Side-chain swaps in a nanobody directed at the UPF0235 protein COY07_02810

The surface that the nanobody covers on COY07_02810, a UPF0235 protein from a candidate-phylum bacterium, comprises part of a helix, several strands and adjoining loops, with both charged and hydrophobic side chains. All structures and outcomes here are computed predictions, and no binding was measured.

Target sequence: MNTKIVQLIEDLKAKSPLYIRVKVLPKSPKNEVVEVMEDGTYKIRIAAPAEGGKANAELIKFLKKALGANKITILSGKADRLKLIKVT

Starting nanobody: QVQLQESGGGLVQAGGSLRLSCTVSGRTSSRSIFGWFRQAAGKGREFVAAMFLSSGRTYHTDSVKGRFTISKDSAKNTMYLQMNSLKPEDTAVYYCAHRDGGSAYDFAEAYDNWGQGTQVTVSS

Predicted starting complex, target first:
Amino acid sequence: MNTKIVQLIEDLKAKSPLYIRVKVLPKSPKNEVVEVMEDGTYKIRIAAPAEGGKANAELIKFLKKALGANKITILSGKADRLKLIKVT
Amino acid sequence: QVQLQESGGGLVQAGGSLRLSCTVSGRTSSRSIFGWFRQAAGKGREFVAAMFLSSGRTYHTDSVKGRFTISKDSAKNTMYLQMNSLKPEDTAVYYCAHRDGGSAYDFAEAYDNWGQGTQVTVSS
């Protein structure tokens, strides 16, 4: 299991809601957390095009499953690669 | 439960310095994010600086870069905000905040524990 994902699972388990910043890389061959950037931003590959909100929908689906979360909300950056995410 | 208490605020002339302290009690983890926020009269809380405990990395809002420094003394369970070259626009109530986990260090709603605040007033 990806250590970056395991850490977020434990953060969410300890306290909900959890807030993270994400930079989305769309049009990727698979969904995966690539790295945690120096400012704590999670760089995430998403297997969907950016257009028509498809990358946002796939990101939500990916994070919900990966984190075992009840809900994933994009608080800001819906039309931007940089997003503020609320996890519950 | 984590409890935070700020101290060190006061009245200072422009160009002067103050060091704010935040005493941390209760259980924290290596995943701790510590933040300083400020609130000027009639405004919302504004991000000032943060530290990720695990890496020691620090972040400062642009208007305070080069003048303010967040730091920690592990032996005393105390976070500091060293404030140099103070300006009248730095006048505010300063709050210390804490969260275990996450990464949204500059978003006030991300923090679970807050101090009661300490007033900093910078006169010319």
């Amino acid at each position: 299991m990806n250590t970056k994902i395991v850490q977020l699972i434990e953060d969410l388990k300890a306290k909900s809601p959890l807030y993270i910043r994400v930079k989305v890389l769309p049009k990727s061959p698979k969904n995966e957390v690539v790295e945690v950037m120096e400012d704590g931003t999670y760089k995430i590959r998403i297997a969907a095009p950016a257009e028509g909100g498809k990358a946002n929908a796939e990101l939500i689906k990916f994070l919900k499953k990966a984190l075992g979360a009840n809900k994933i909300t994009i608080l800001s950056g819906k039309a931007d690669r940089l997003k503020l995410i609320k996890v519950t | 439960q984590v409890q935070l208490q700020e101290s060190g605020g006061g009245l200072v002339q422009a160009g002067g310095s103050l060091r704010l302290s935040c005493t941390v009690s209760g259980r924290t983890s290596s995943r701790s994010i510590f933040g300083w926020f400020r609130q000027a009269a009639g405004k919302g809380r504004e991000f000032v600086a943060a530290m990720f405990l695990s890496s020691g990395r620090t972040y400062h809002t642009d208007s305070v870069k080069g003048r303010f420094t967040i730091s920690k003394d592990s032996a005393k369970n105390t976070m500091y905000l060293q404030m140099n070259s103070l300006k009248p626009e730095d006048t505010a109530v300063y709050y210390c905040a804490h969260r275990d986990g996450g990464s949204a260090y500059d978003f006030a709603e991300a923090y679970d524990n807050w101090g009661q605040g300490t007033q900093v007033t910078v006169s010319s």

Numbering runs sequentially along each chain and follows no antibody scheme. Every swap is in the nanobody, where position 31 lies in CDR1, positions 52 to 59 in CDR2 and positions 99 to 112 in CDR3. Each variant is built on and compared with the current lead, initially the starting design.

F107Q replaces a phenylalanine that rests against the target's strand residues Tyr19, Leu75 and Leu84. The variant is predicted to behave as a compromised binder. Gln107 reaches only Leu84, and its polar amide is probably a poor cover for this hydrophobic patch.

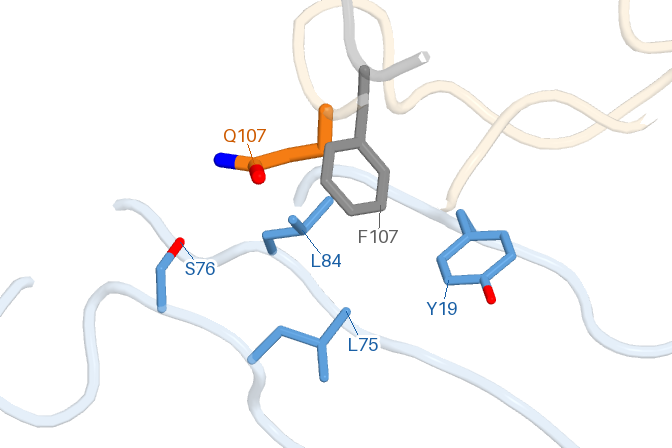
F107Q beside target Tyr19, Leu75 and Leu84, with the old side chain gray, the new one orange and target residues blue. Here and below, any dashes link polar atoms that lie close in one sampled model; some don't hold up in repeat predictions, and the text doesn't count them.

G102E/A110P alters a glycine whose backbone hydrogen bonds to target Asp11 and an alanine lying against Tyr19. Model output indicates severely impaired binding, with no reliable placement of the nanobody. Glutamate may be repelled by Asp11, or proline may distort CDR3; the two cannot be separated.

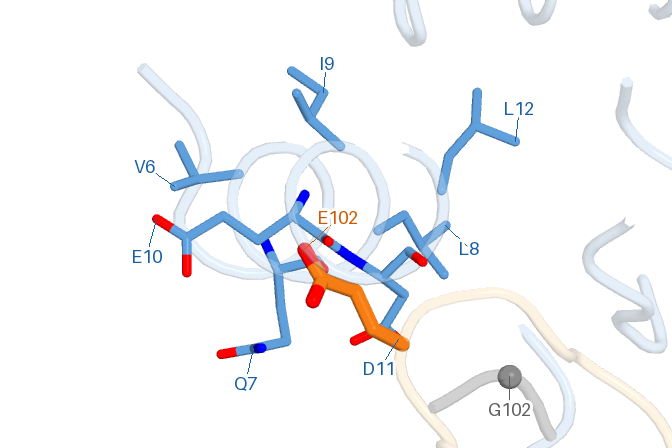
G102E laid onto the earlier design's pose, near target Gln7, Glu10 and Asp11.

G102I/A104G changes the same glycine and an alanine that meets target Tyr19 through both packing and a backbone hydrogen bond. The modelled association is about as strong as in the current lead, which is kept. The nanobody shifts: Ile102 grazes target Val36, Asp39, Gly40 and Tyr42, and Gly104 only brushes Arg21. New packing on target Ile20, Arg21 and Asp39 may offset losses at Gln7, Tyr19 and Glu38.

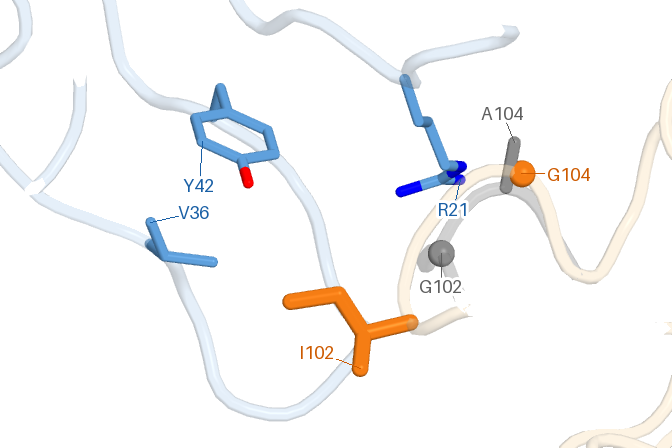
G102I/A104G with the old binder laid onto the new pose, beside target Arg21, Val36 and Tyr42.

R31Y removes an arginine that lies along Gln7 of the target helix and forms a salt bridge with Asp11. The variant is expected to be a poorer binder. Tyr31 hydrogen bonds to Gln7 but offers Asp11 no countercharge, the likely cost. The nanobody's Arg99 also comes close to the similarly charged target Lys15.

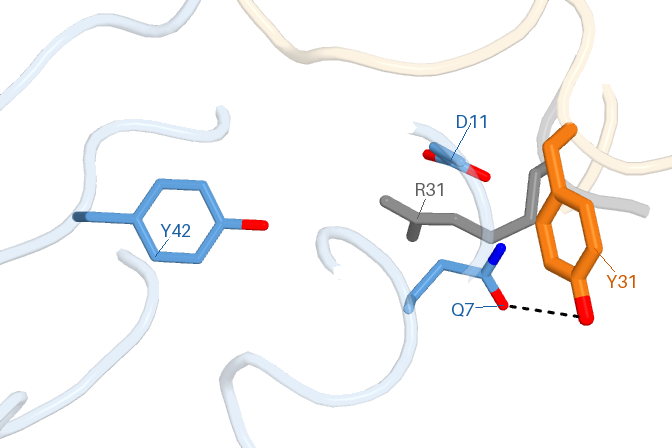
R31Y with target Gln7, Asp11 and Tyr42.

F107I again replaces the ring covering target Tyr19, Leu75 and Leu84. The model reports impaired binding. Ile107 retains Tyr19 and Leu84 but misses Leu75, and packing on target Glu38 and Asp39 thins elsewhere. Hydrophobicity alone seems insufficient without the ring's reach.

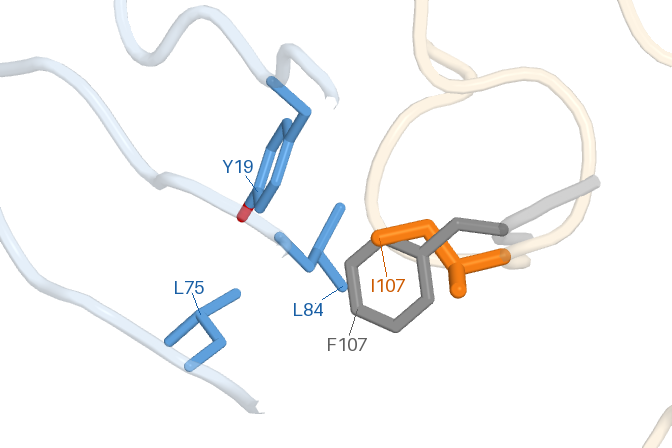
F107I with target Tyr19, Leu75 and Leu84.

R57H/Y59R/S103H/A104Y touches two regions. Arg57 pairs with target Glu38, and Tyr59 lies against Glu38 and Asp39. Ser103 and Ala104 bond backbone to backbone with target Tyr19, while the serine also hydrogen bonds to the main chain of Arg21 and Gly40. The predicted interaction is far weaker than in the current lead, and no dependable pose emerges. Two new rings may crowd the backbone pairing, although any of the swaps could contribute.

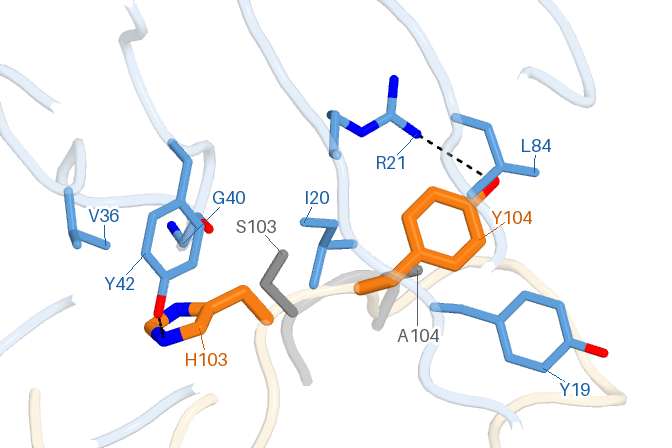
S103H and A104Y among target Tyr19, Ile20, Arg21, Gly40 and Tyr42.

R31H/D106E changes the salt-bridge partners of target Asp11 and Arg21, respectively. The variant behaves as a compromised binder in the model. Glu106 preserves its bridge, whereas His31 offers only hydrogen bonds and packing on the helix, and Gly102 releases Asp11. The lost charge at 31 is a plausible cause, though it is not isolated.

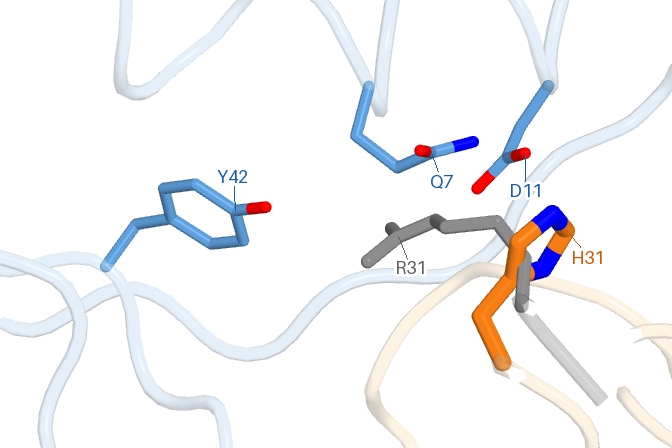
R31H with target Gln7, Asp11 and Tyr42.

D106G/F107V shrinks the aspartate paired with target Arg21 and the ring on the neighboring hydrophobic patch. Predicted binding is greatly impaired. Gly106 makes no lasting contact and Val107 touches only target Leu84, so the losses of charge pairing and nonpolar cover probably compound.

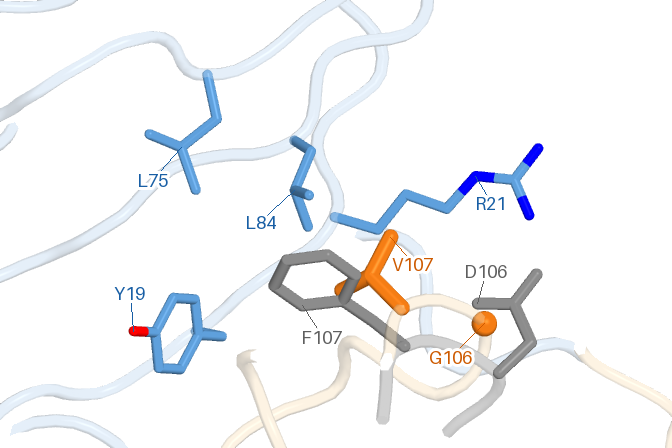
D106G/F107V with target Tyr19, Arg21, Leu75 and Leu84.

R57N/R99S removes two arginines, the first bridged to target Glu38, the second resting on Leu18 and hydrogen bonded to the backbone of Lys15 and Pro17. The computed interaction is stronger, and this variant becomes the current lead. Asn57 scarcely reaches Glu38, but Ser99 and the backbone of Ala110 now hydrogen bond to target Lys15. Removing positive charge near that lysine may help, and the Glu38 bridge appears dispensable here.

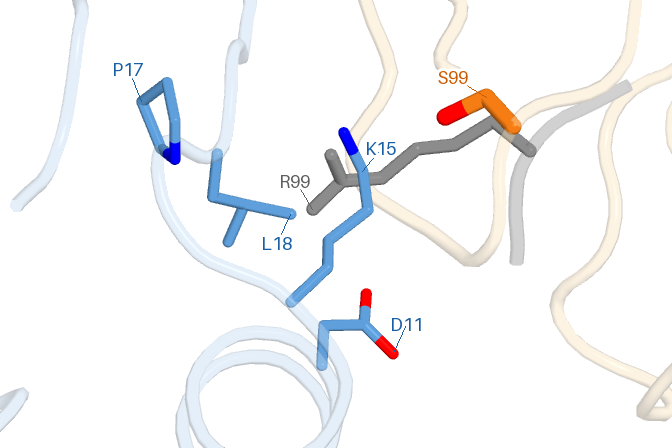
R99S with target Asp11, Lys15, Pro17 and Leu18.

R31W/G102R replaces the arginine bridged to target Asp11 and the glycine whose backbone bonds to the same residue. The variant is predicted to be a weaker binder. Arg102 takes over the salt bridge while Trp31 finds no stable partner, and the nanobody's Ser103 loses its hydrogen bonds to target Tyr19, Arg21 and Gly40. Supplying the charge from CDR3 may pull that loop out of position.

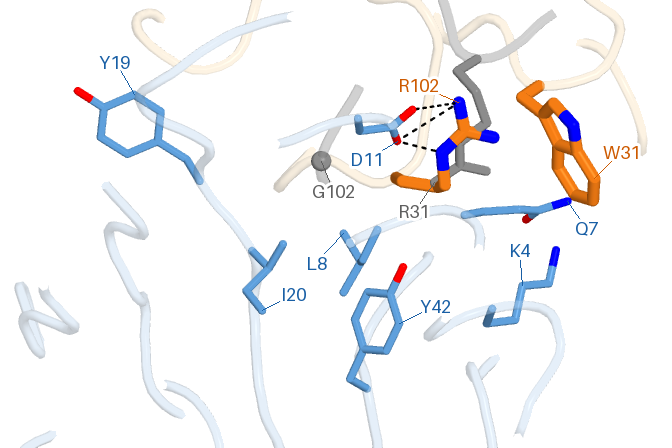
R31W/G102R with target Gln7, Asp11, Tyr19 and Tyr42.

R31G/S103N/Y105H/D106P changes the partners of target Asp11, the Tyr19 strand, Asp39 and Arg21, in that order. The model gives heavily impaired binding and cannot place the nanobody with confidence. Removing both salt bridges while putting proline into CDR3 could account for this, but no single swap can be blamed.

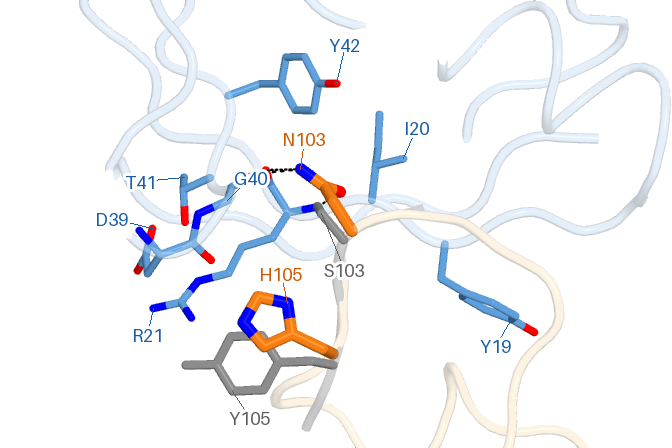
S103N and Y105H with target Tyr19, Arg21, Asp39, Gly40 and Tyr42.

E109D/A110R alters a glutamate that skims target Tyr19 and an alanine that lies against it while bonding through its backbone to Lys15. The association is expected to be weaker than in the current lead. Both new residues stay near Tyr19, but target Lys15 loses that hydrogen bond and its contact with the nanobody's Asp112. Repulsion between Arg110 and the lysine is one possible reason.

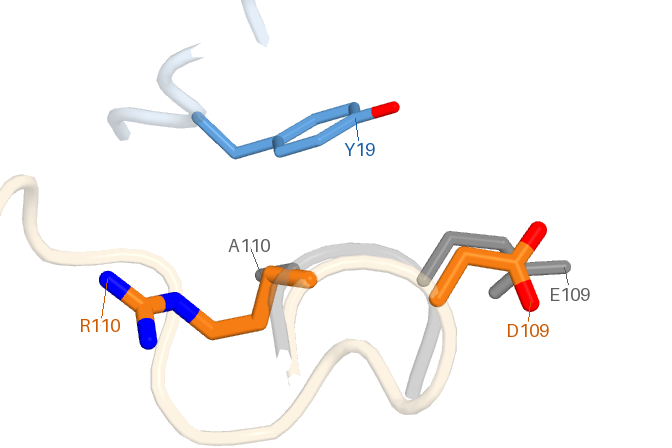
E109D/A110R with target Tyr19.

R31Q puts a neutral amide in place of the arginine that engages target Gln7 and Asp11. The variant is modelled as a severely compromised binder. Gln31 hardly contacts either residue, and the CDR3 hydrogen bonds to target Asp11 and Lys15 also disappear. The arginine may therefore steady the neighboring loop as well as pairing charges.

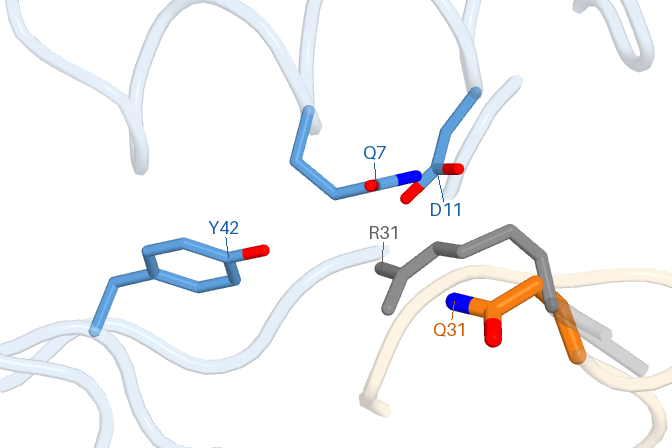
R31Q with target Gln7, Asp11 and Tyr42.

S103Q lengthens the serine that hydrogen bonds to the backbone of target Tyr19, Arg21 and Gly40 and sits against Gly40 and Tyr42. Model output shows greatly improved binding, making this the current lead. Gln103 lies along target Leu18 and Tyr19 and hydrogen bonds to the Tyr19 backbone. The nanobody's Phe52 and Glu109 gain packing on Asp39 and Tyr19, Gly102 switches from Asp11 to Tyr42, and Ser99 releases Lys15. The longer side chain may seat the loop better on the strand, though this exchange of contacts does not fully explain so large a gain.

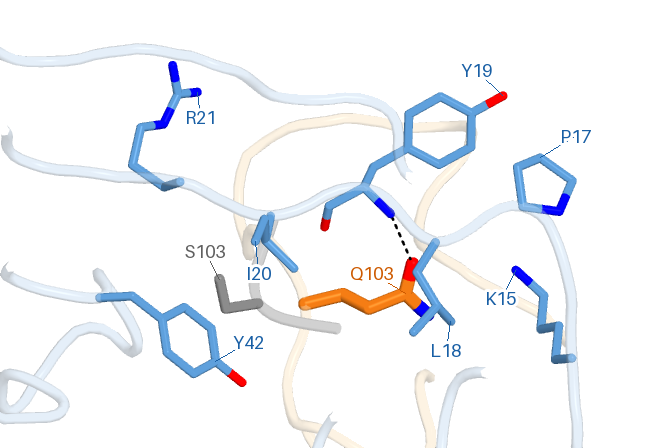
S103Q with target Leu18, Tyr19, Ile20, Arg21 and Tyr42.

R31S/N57R/Y59R/E109K changes the arginine paired with target Asp11, an asparagine at the edge of Glu38, a tyrosine on Asp39 and a glutamate on Tyr19. The predicted interaction is much weaker than in the current lead. Arg57 restores the Glu38 bridge and Lys109 stays on Tyr19, but Ser31 leaves the helix and Arg59 only grazes Asp39. Losing Arg31 is a likely contributor, given the other swaps there.

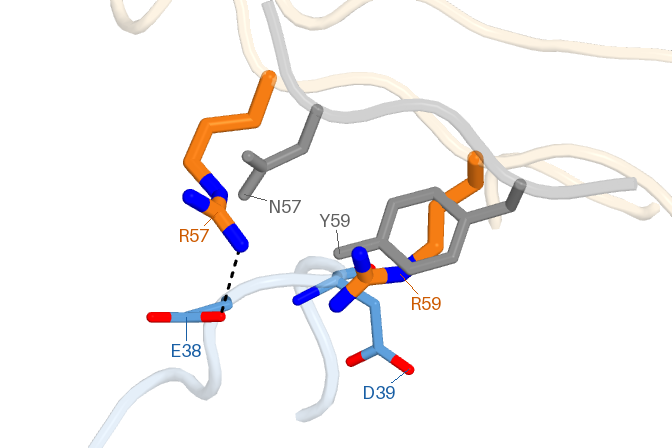
N57R and Y59R with target Glu38 and Asp39.

G102I adds a side chain to the glycine whose backbone now bonds to target Tyr42. The variant is predicted to be roughly equivalent to the current lead and is not carried forward. Ile102 keeps the bond and settles against target Gly40 and Tyr42, while Tyr59 and Ala104 of the nanobody gain contacts with Asp39 and Arg21. The contacts do not explain why this brings no clear benefit.

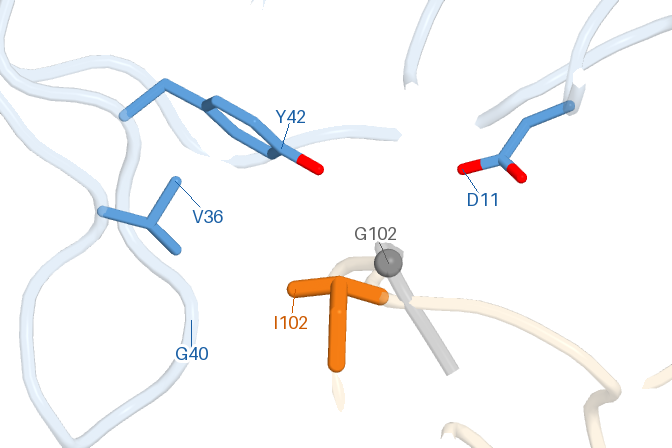
G102I with target Asp11, Val36, Gly40 and Tyr42.

G102I/F107Y combines that swap beside target Tyr42 with a change to the ring on Tyr19, Leu75 and Leu84. Modelled binding is essentially unaltered, and the current lead stands. Tyr107 covers the whole patch, as Gln, Ile and Val did not, suggesting that the aromatic ring matters and a hydroxyl is tolerated.

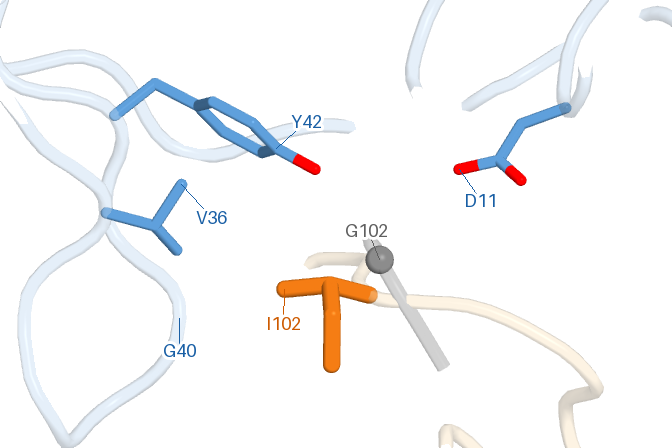
G102I with target Asp11, Val36, Gly40 and Tyr42.

N57K/G101S/G102I/A110S changes residues lightly touching target Glu38, Asp11 and Tyr19 at positions 57, 101 and 110, along with the glycine bonded to Tyr42. The computed association is stronger, and the variant becomes the current lead. Ser101 now rests against Asp11 and Ile102 against Gly40 and Tyr42, while Lys57 and Ser110 remain peripheral. Since G102I alone changed little, the gain probably needs at least one of the other swaps, perhaps G101S.

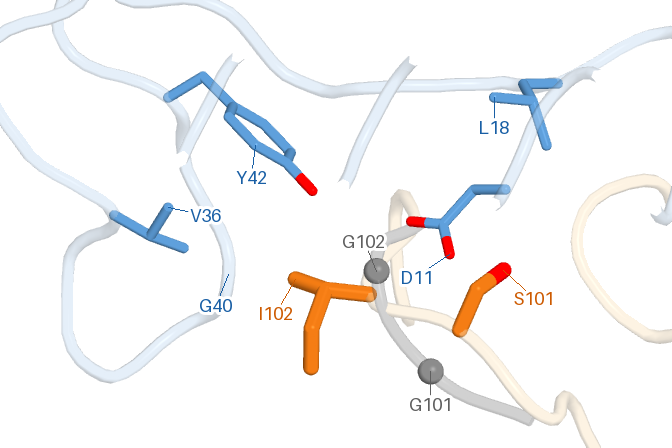
G101S and G102I with target Asp11, Leu18, Val36, Gly40 and Tyr42.

This variant is the best overall, with a confidently modelled interface and far better predicted binding than the start, from which it differs by R57K/R99S/G101S/G102I/S103Q/A110S.

Final nanobody: QVQLQESGGGLVQAGGSLRLSCTVSGRTSSRSIFGWFRQAAGKGREFVAAMFLSSGKTYHTDSVKGRFTISKDSAKNTMYLQMNSLKPEDTAVYYCAHSDSIQAYDFAESYDNWGQGTQVTVSS

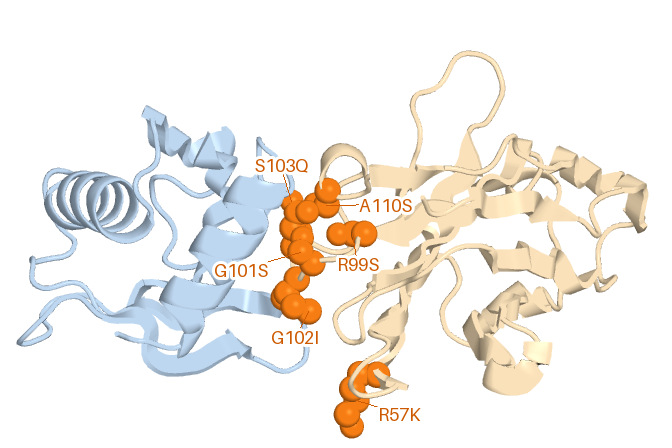
The whole final complex, with the target pale blue, the binder pale orange and side chains that differ from the start as orange spheres.

For this target, the predictions favor arginine at nanobody position 31 to meet Asp11, an aromatic ring at 107 across Tyr19, Leu75 and Leu84, and glutamine at 103 along Leu18 and Tyr19. The best design also keeps a small Ala104 paired with the target's Tyr19 backbone, an acid at 106 facing Arg21, Asp112 against Lys15, and aromatic residues at 52, 59 and 105 around Asp39. Isoleucine is accommodated at 102, and serines at 99, 101 and 110 accompany gains without being individually tested. A salt bridge to target Glu38 seems optional. The predictions disfavor replacing Arg31 or giving up the ring at 107 and, less certainly because these came in combination, arginine near target Lys15, charged residues at 102, bulky rings at 103 and 104, and proline within CDR3.